The target was the STAS domain of Arabidopsis thaliana sulfate transporter 3.2, and the site was a hydrophobic patch of helices and loops with a charged rim.

Target: HYPQAITRSSLLILHIDGPIYFANSTYLRDRIGRWIDEEEDKLRTSGDISLQYIVLDMSAVGNIDTSGISMLEELNKILGRRELKLVIANPGAEVMKKLSKSTFIESIGKERIYLTVAEAVAAC

Starting 63-residue minibinder: MKIDLSDYEVFGTRTVGGIKFFYAVDNETSDAYLAAIDKDGNAYIAAADDEDFNPEKLLEKLQ

Computed backbone of the complex, before any changes:
């Protein structure tokens, strides 16, 4: 039931519904991977351009723990090997507080954080 | 509330109508705010917490 996905030319938007904690972080990482694989297969079959961006809509993520941040770091490394860029949109106050203090921000870059999904889409 | 940006770390800057909007994280407390720089260059807190911490509504009001 989590997350939900929306596709647009060269980007895939994934809505995360709920906090990212130890209990769900492995499931979320694996589910994101499957969605990316499914979308790439569709694009290859239809002859469309490949994905370039994965946008995580974090508007419904009330909190994140250290396991969740570690998952985002791992996800960024995995996506980077596939030549995909990870983008974070609309983190709430508590999530932004925790992300700002993490090494994840150093690895992804401050320019990959956006106020809203609409702004992230416009930039990508 | 008017602020000095040297006290904050800034993320996610977006310009709408000559006004810049962004996350501002207080260097001492790590509290996160939505903040803005007006066309005159003055920086201020636009939304602090809870119901007011809504980037979509903030950007919508200025369009």
């Amino acid at each position: 039931h989590y997350p939900q996905a929306i596709t647009r030319s060269s980007l895939l938007i994934l809505h995360i519904d709920g906090p990212i904690y130890f209990a769900n972080s492995t499931y979320l990482r694996d589910r994101i991977g499957r969605w990316i694989d499914e979308e790439e297969d569709k694009l290859r079959t239809s002859g469309d351009i490949s994905l370039q961006y994965i946008v995580l809509d974090m508007s419904a993520v009330g909190n994140i723990d250290t396991s969740g941040i570690s998952m985002l770091e791992e996800l960024n490394k995995i996506l980077g090997r596939r030549e995909l860029k990870l983008v974070i949109a609309n983190p709430g106050a508590e999530v932004m507080k925790k992300l700002s203090k993490s090494t994840f921000i150093e690895s992804i870059g401050k320019e990959r954080i956006y106020l809203t999904v609409a702004e992230a889409v416009a930039a990508c | 509330m008017k602020i000095d940006l040297s006290d904050y770390e800034v993320f996610g800057t977006r310009t709408v109508g000559g006004i810049k909007f962004f996350y501002a994280v207080d260097n001492e407390t790590s509290d996160a705010y939505l903040a803005a720089i007006d066309k005159d260059g003055n920086a201020y807190i636009a939304a602090a917490d809870d119901e007011d911490f809504n980037p979509e509504k903030l950007l919508e009001k200025l369009q």

All structures and binding outcomes here were computed, and none was measured. Residues numbered 90 and above are the target's, and the rest are the binder's.

At the start, the binder's F11 lay against M96, S100, I105, K110 and I113. Y23 touched M96, I113 and L115 and hydrogen-bonded to the P91 backbone. Salt bridges joined E9 to K110, R14 to E119 and D31 to K97. Each round modified the working design, meaning the best so far.

## Round 1

For F11D/G12W/Y23F/F53W, the prediction was severely impaired binding. No reliable complex emerged, so new contacts could not be read. Putting a carboxylate into the greasy site of F11, on strand 1, was a plausible cause, though no change was isolated.

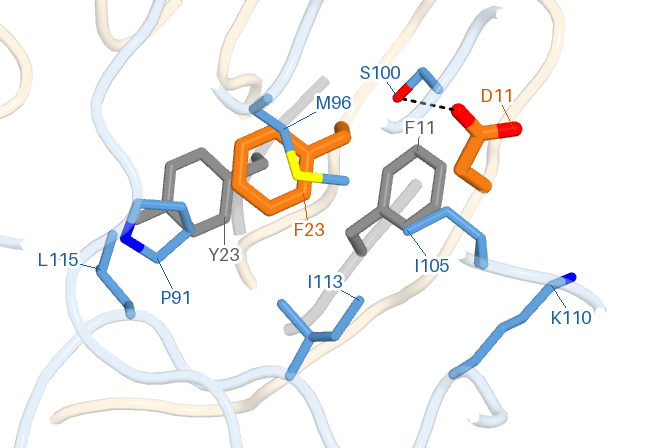
Y23F and F11D near P91, M96 and I113, with old side chains gray, new ones orange and target residues blue. The close-ups each come from a single predicted structure, whose polar contacts are dashed; some don't hold up in repeat predictions, and the text doesn't count them.

## Round 2

F11Y/S30D/E56A was predicted to be an equally effective binder, and the starting design stayed. Y11 kept most of the phenylalanine's contacts, D30 on strand 4 paired with K101, and A56 let go of T116. Gains and losses may have cancelled.

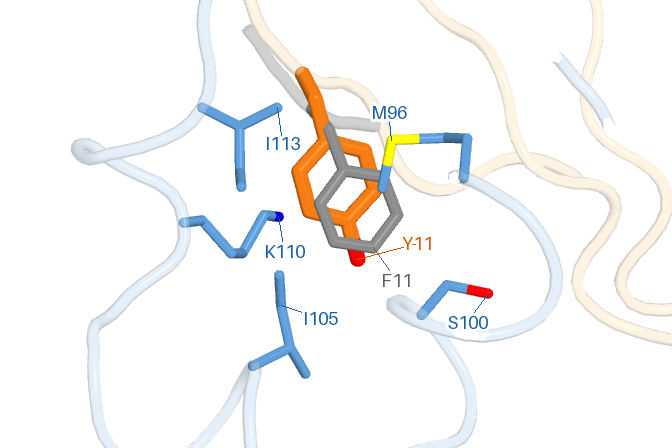
F11Y with M96, I105, K110 and I113.

## Round 3

For R14Q/F21V/E28K/S30K, the computed result was a gain, and it became the working design. On strand 3, V21 settled against L115, which phenylalanine had only grazed. Q14 stayed on E119 without the salt bridge, K30 kept K101 but lost K97, and K28 made no lasting contact. A better fit at L115 may have helped.

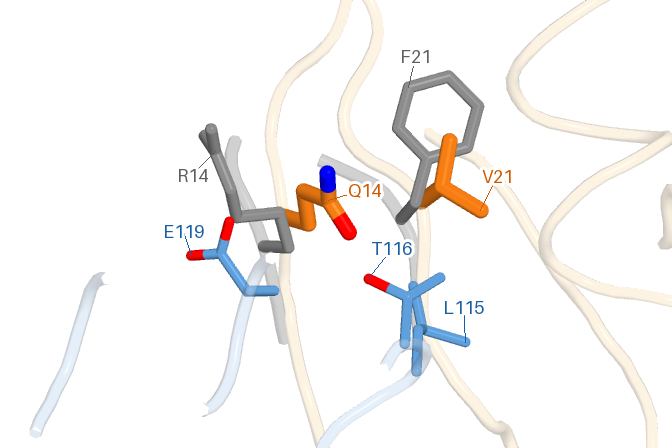
R14Q and F21V with L115, T116 and E119.

## Round 4

The predicted effect of V10Q/Q14W/E56N was unfavorable. W14 on strand 2 spread over L115 and T116 and hydrogen-bonded to E119, Q10 kept the backbone bond to K110, and N56 lost only glancing contacts. The interface looked richer, so the contacts did not explain the loss.

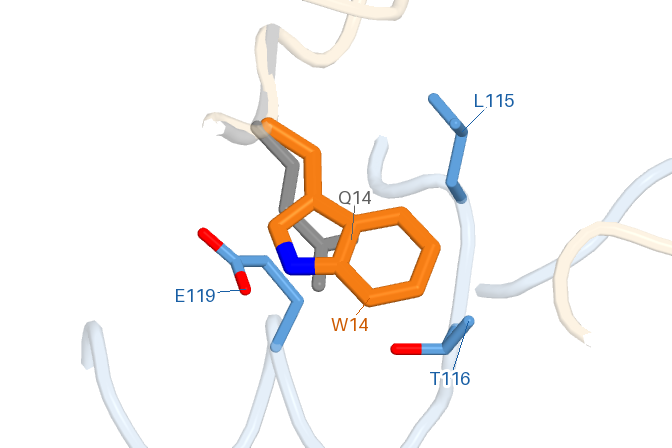
Q14W with L115, T116 and E119.

## Round 5

K30N was expected to bind less avidly than the working design. Asparagine touched K97 as well as K101, but elsewhere V10 lost its backbone bond to K110 and P55 left N90. That suggested a shift in how the whole binder sat.

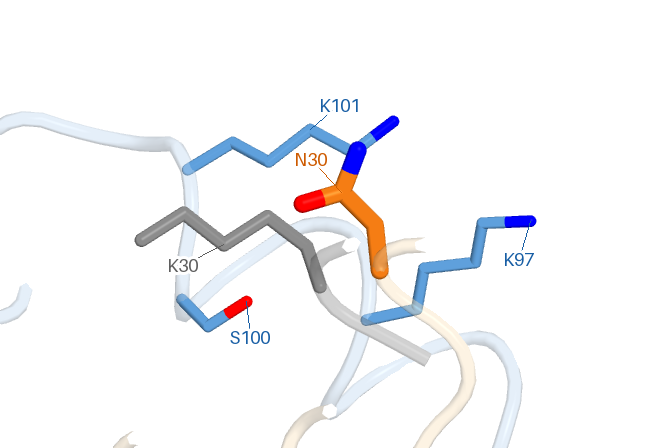
K30N with K97, S100 and K101.

## Round 6

E9W/Y23T/K30Y/F53Y performed worse in the prediction. On strand 3, the short T23 lost the P91 hydrogen bond and most of the ring's packing, while W9 gave up the K110 salt bridge. Those losses probably outweighed the wider reach of Y30. Y53 kept the old contacts.

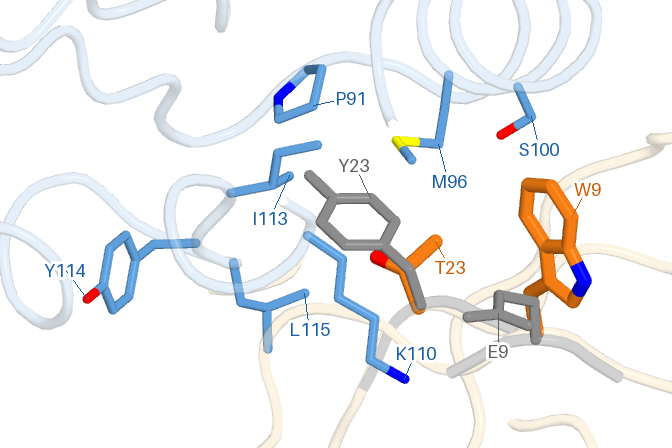
Y23T and E9W with P91, M96, K110 and L115.

## Round 7

Modelling F11Y/T13S/Q14R/K30N gave impaired binding. R14 restored the E119 salt bridge, Y11 added S100, and S13 stayed off the target. The set included K30N, already unfavorable alone, which may account for the result.

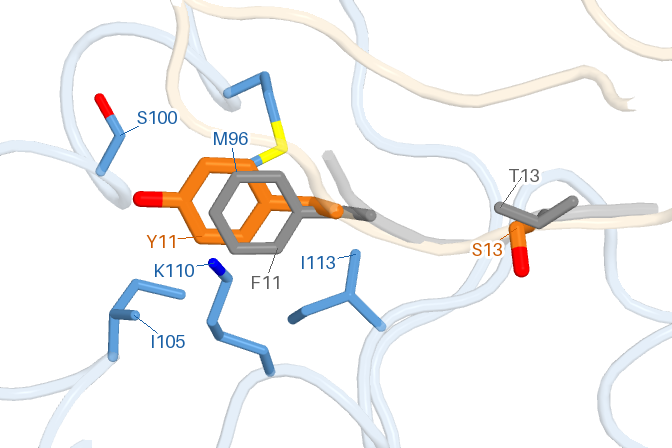
F11Y and T13S with M96, S100 and I113.

## Round 8

V10P was a weaker predicted binder. The backbone bond to K110 survived, although Y23 lost touch with I113. Proline lacks an amide hydrogen and fits strands poorly, so it may have distorted strand 1.

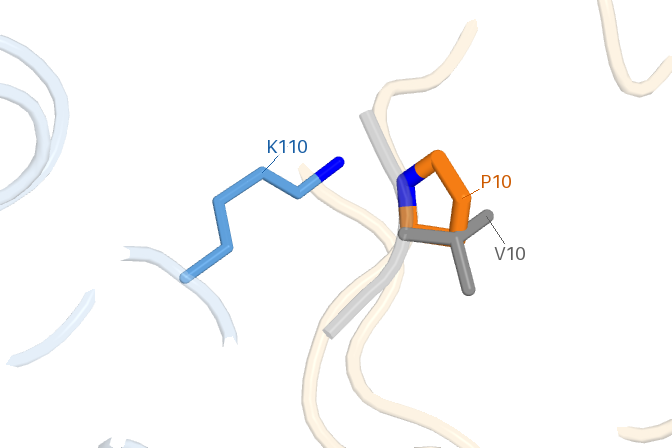
V10P with K110.

## Round 9

For V10Q/F22I/Y23W, the computed result was a large loss. W23 kept M96 and L115 but lost I113 and the P91 hydrogen bond. Q10 only brushed K110, I22 made no steady contact, and A32 came away from A93 and M96. The bulkier ring may have wedged the surfaces apart.

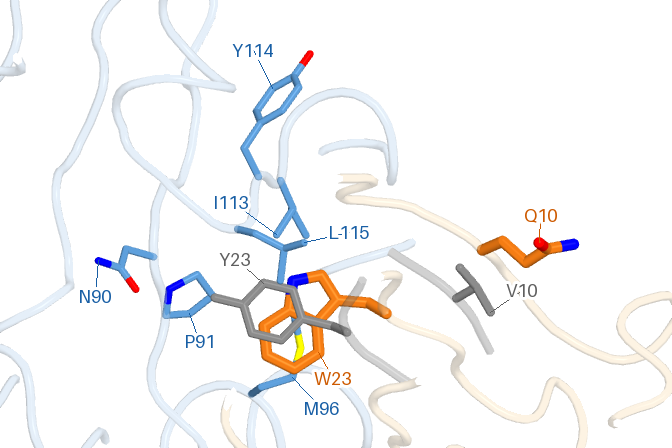
Y23W and V10Q with P91, M96, I113 and L115.

## Round 10

The predicted effect of A48P was slightly favorable, and it was carried forward. This loop position, previously off the target, now rested on A93 and K97. Backbone bonds formed from T29 to K101 and K30 to S100, while the V10 bond and D31 salt bridge disappeared. That trade may explain the modest gain.

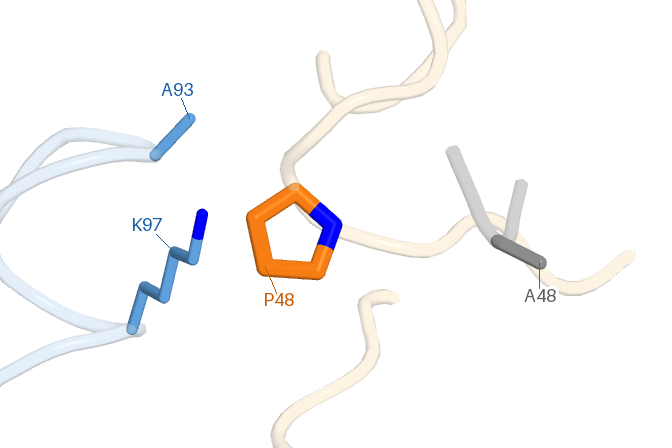
A48P with A93 and K97, the old binder overlaid on the new pose.

## Round 11

I19K/Y23L/P48S was expected to bind about as well as the working design and was not kept. L23 touched P91 and L115 without a hydrogen bond, and K19 and S48 sat off the target. New bonds from V10, T13 and Q14 may have compensated, so tyrosine did not appear indispensable.

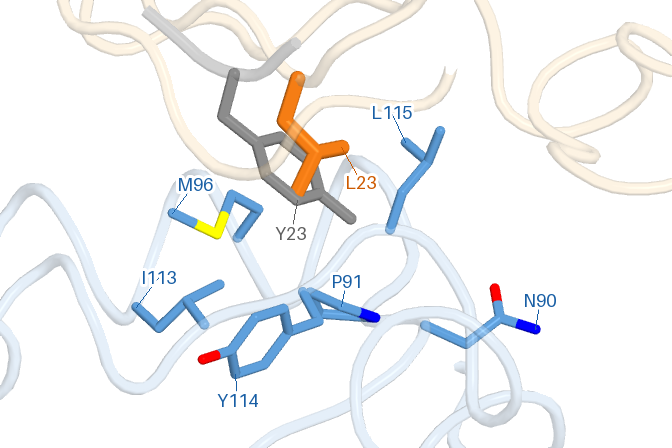
Y23L with P91, M96, I113 and L115.

## Round 12

V25S performed far worse in the prediction. Valine on strand 3 had leaned on S100, and with serine the binder could not be placed reliably. So small a contact hardly explained this. Valine's hydrophobicity and preference for strands may also have supported the sheet.

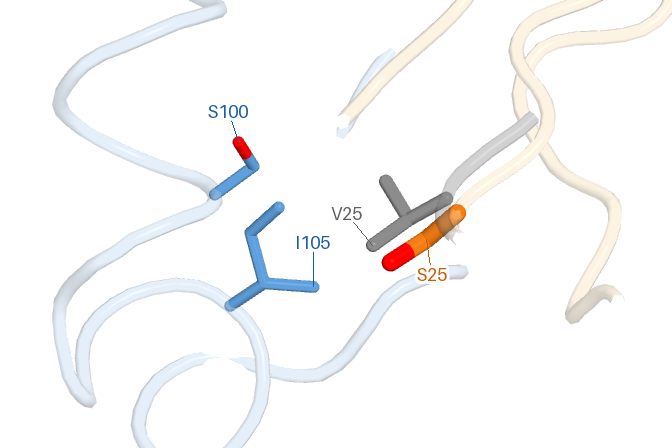
V25S with S100 and I105.

## Round 13

Modelling E9Y/T29E/D49W gave severely impaired binding. Y9 lay against I105 and K110, the loop residue W49 covered A93, M96 and K97, and E29 kept its backbone bond. Both aromatics, however, displaced salt bridges, to K110 and K97, and added packing was apparently a poor substitute.

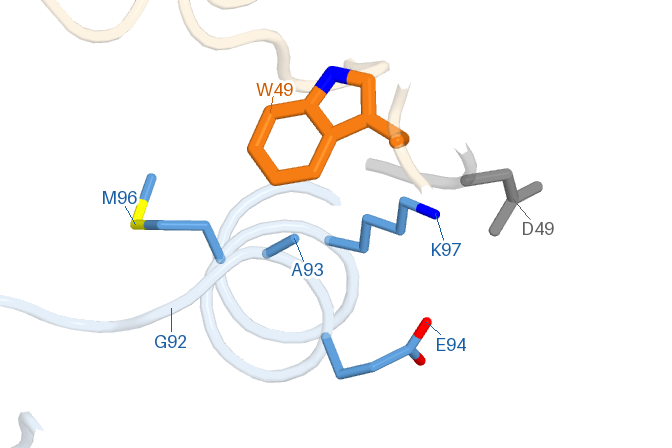
D49W with A93, E94, M96 and K97.

## Round 14

E9D/F53W/E56A was a stronger predicted binder and became the working design. In its loop, W53 kept A93 and M96, added G92 and hydrogen-bonded to the P91 backbone, while Y23 switched to the Y114 backbone. D9 preserved the K110 salt bridge, and position 56 remained off the target. The larger ring was a likely contributor, but was not tested alone.

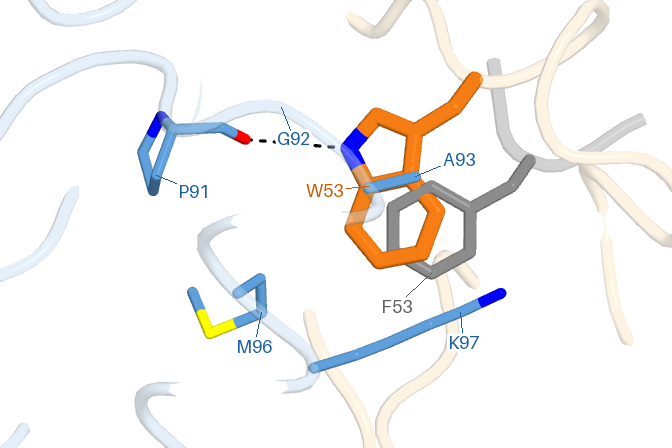
F53W with P91, G92, A93 and M96.

## Round 15

For I37M/P55I, the computed result was a slight gain, and both changes were kept. I55 in helix 1 touched L115 as proline had, perhaps more snugly, while M37 made no lasting target contact. The P91 hydrogen bond passed from W53 back to Y23.

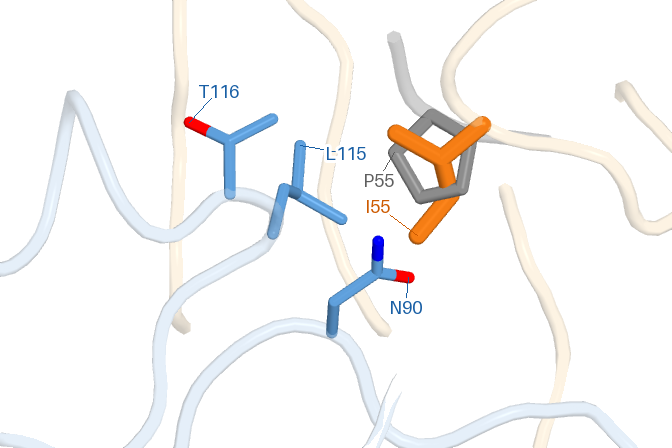
P55I with N90, L115 and T116.

## Round 16

The predicted effect of F11Y/G12W/A32V was strongly unfavorable, with no dependable bound structure. F11Y had been tolerated in round 2, so suspicion fell on the added bulk elsewhere. G12 had sat close to I113 and L115, and A32 against M96 and K97, probably with little room to spare.

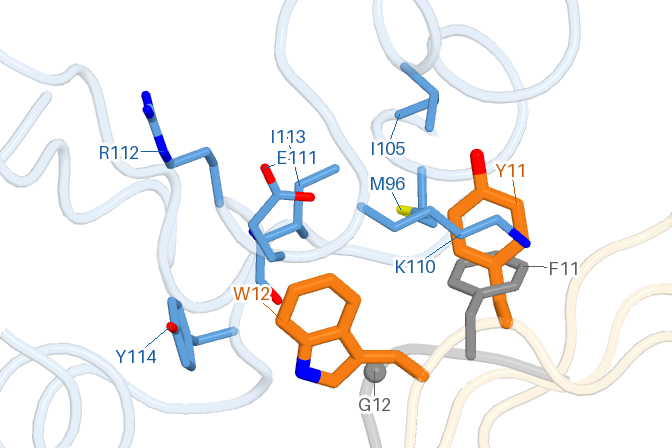
F11Y and G12W with M96, K110 and I113, the old binder overlaid on the new pose.

## Round 17

V10R/F11W/K30S was expected to bind far less avidly. W11 gained S100 but lost I113, and Q14 came away from T116 and E119. R10 and S30 made the same contacts as their predecessors. An oversized ring at position 11 may have shifted the sheet.

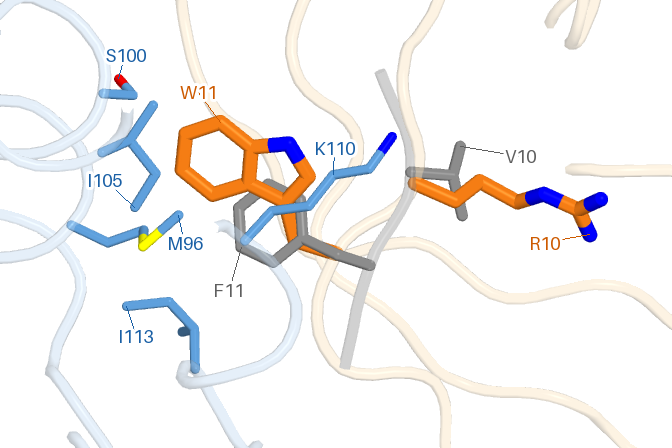
F11W and V10R with M96, S100, K110 and I113.

## Round 18

V21I/I55W performed far worse in the prediction. I21 stayed on L115, but W55 lay on T116 instead, and Q14 lost its hydrogen bond there. Enlarging both side chains probably crowded this corner.

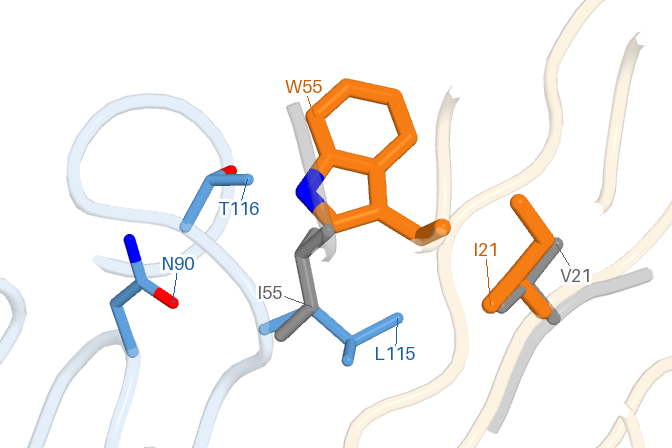
I55W and V21I with N90, L115 and T116.

## The final design and what the target wants

The best design came from round 15 and was predicted to bind far better than the start. It carried E9D/R14Q/F21V/E28K/S30K/I37M/A48P/F53W/P55I/E56A.

Final sequence: MKIDLSDYDVFGTQTVGGIKVFYAVDNKTKDAYLAAMDKDGNAYIAAPDDEDWNIAKLLEKLQ

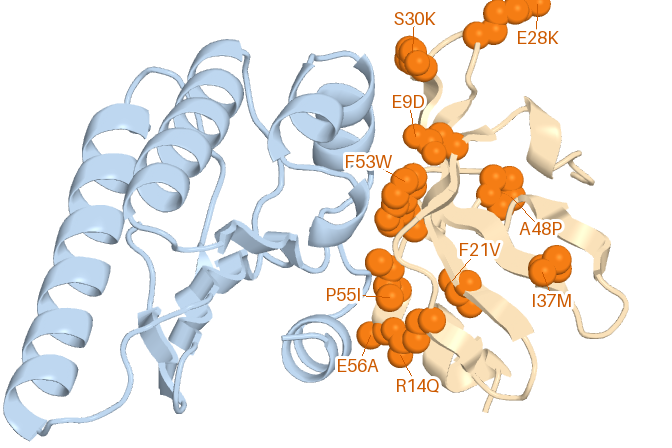
The final complex, with the target pale blue, the binder pale orange and changed side chains as orange spheres.

The predictions favored a closely fitted hydrophobic center. F11 covered M96, I105 and I113, Y23 lay between P91 and L115, and W53 covered G92, A93 and M96. Tyrosine at 11 and leucine at 23 were each tolerated in one combination. Around these, the preferred side chains were modest aliphatics (V21 and I55 on L115, V25 on S100) and the small G12 and A32.

At the rim, the predictions favored an acid at position 9 facing K110, acidic loop residues near K97, Q14 beside T116 and E119, and lysine over asparagine at 30.

The clearest things to avoid, each tested alone, were serine at 25, proline at 10 and asparagine at 30. Combined changes also argued against tryptophan at 11, 12, 14, 23 or 55, aspartate at 11, and trading the acids at 9 and 49 for aromatics.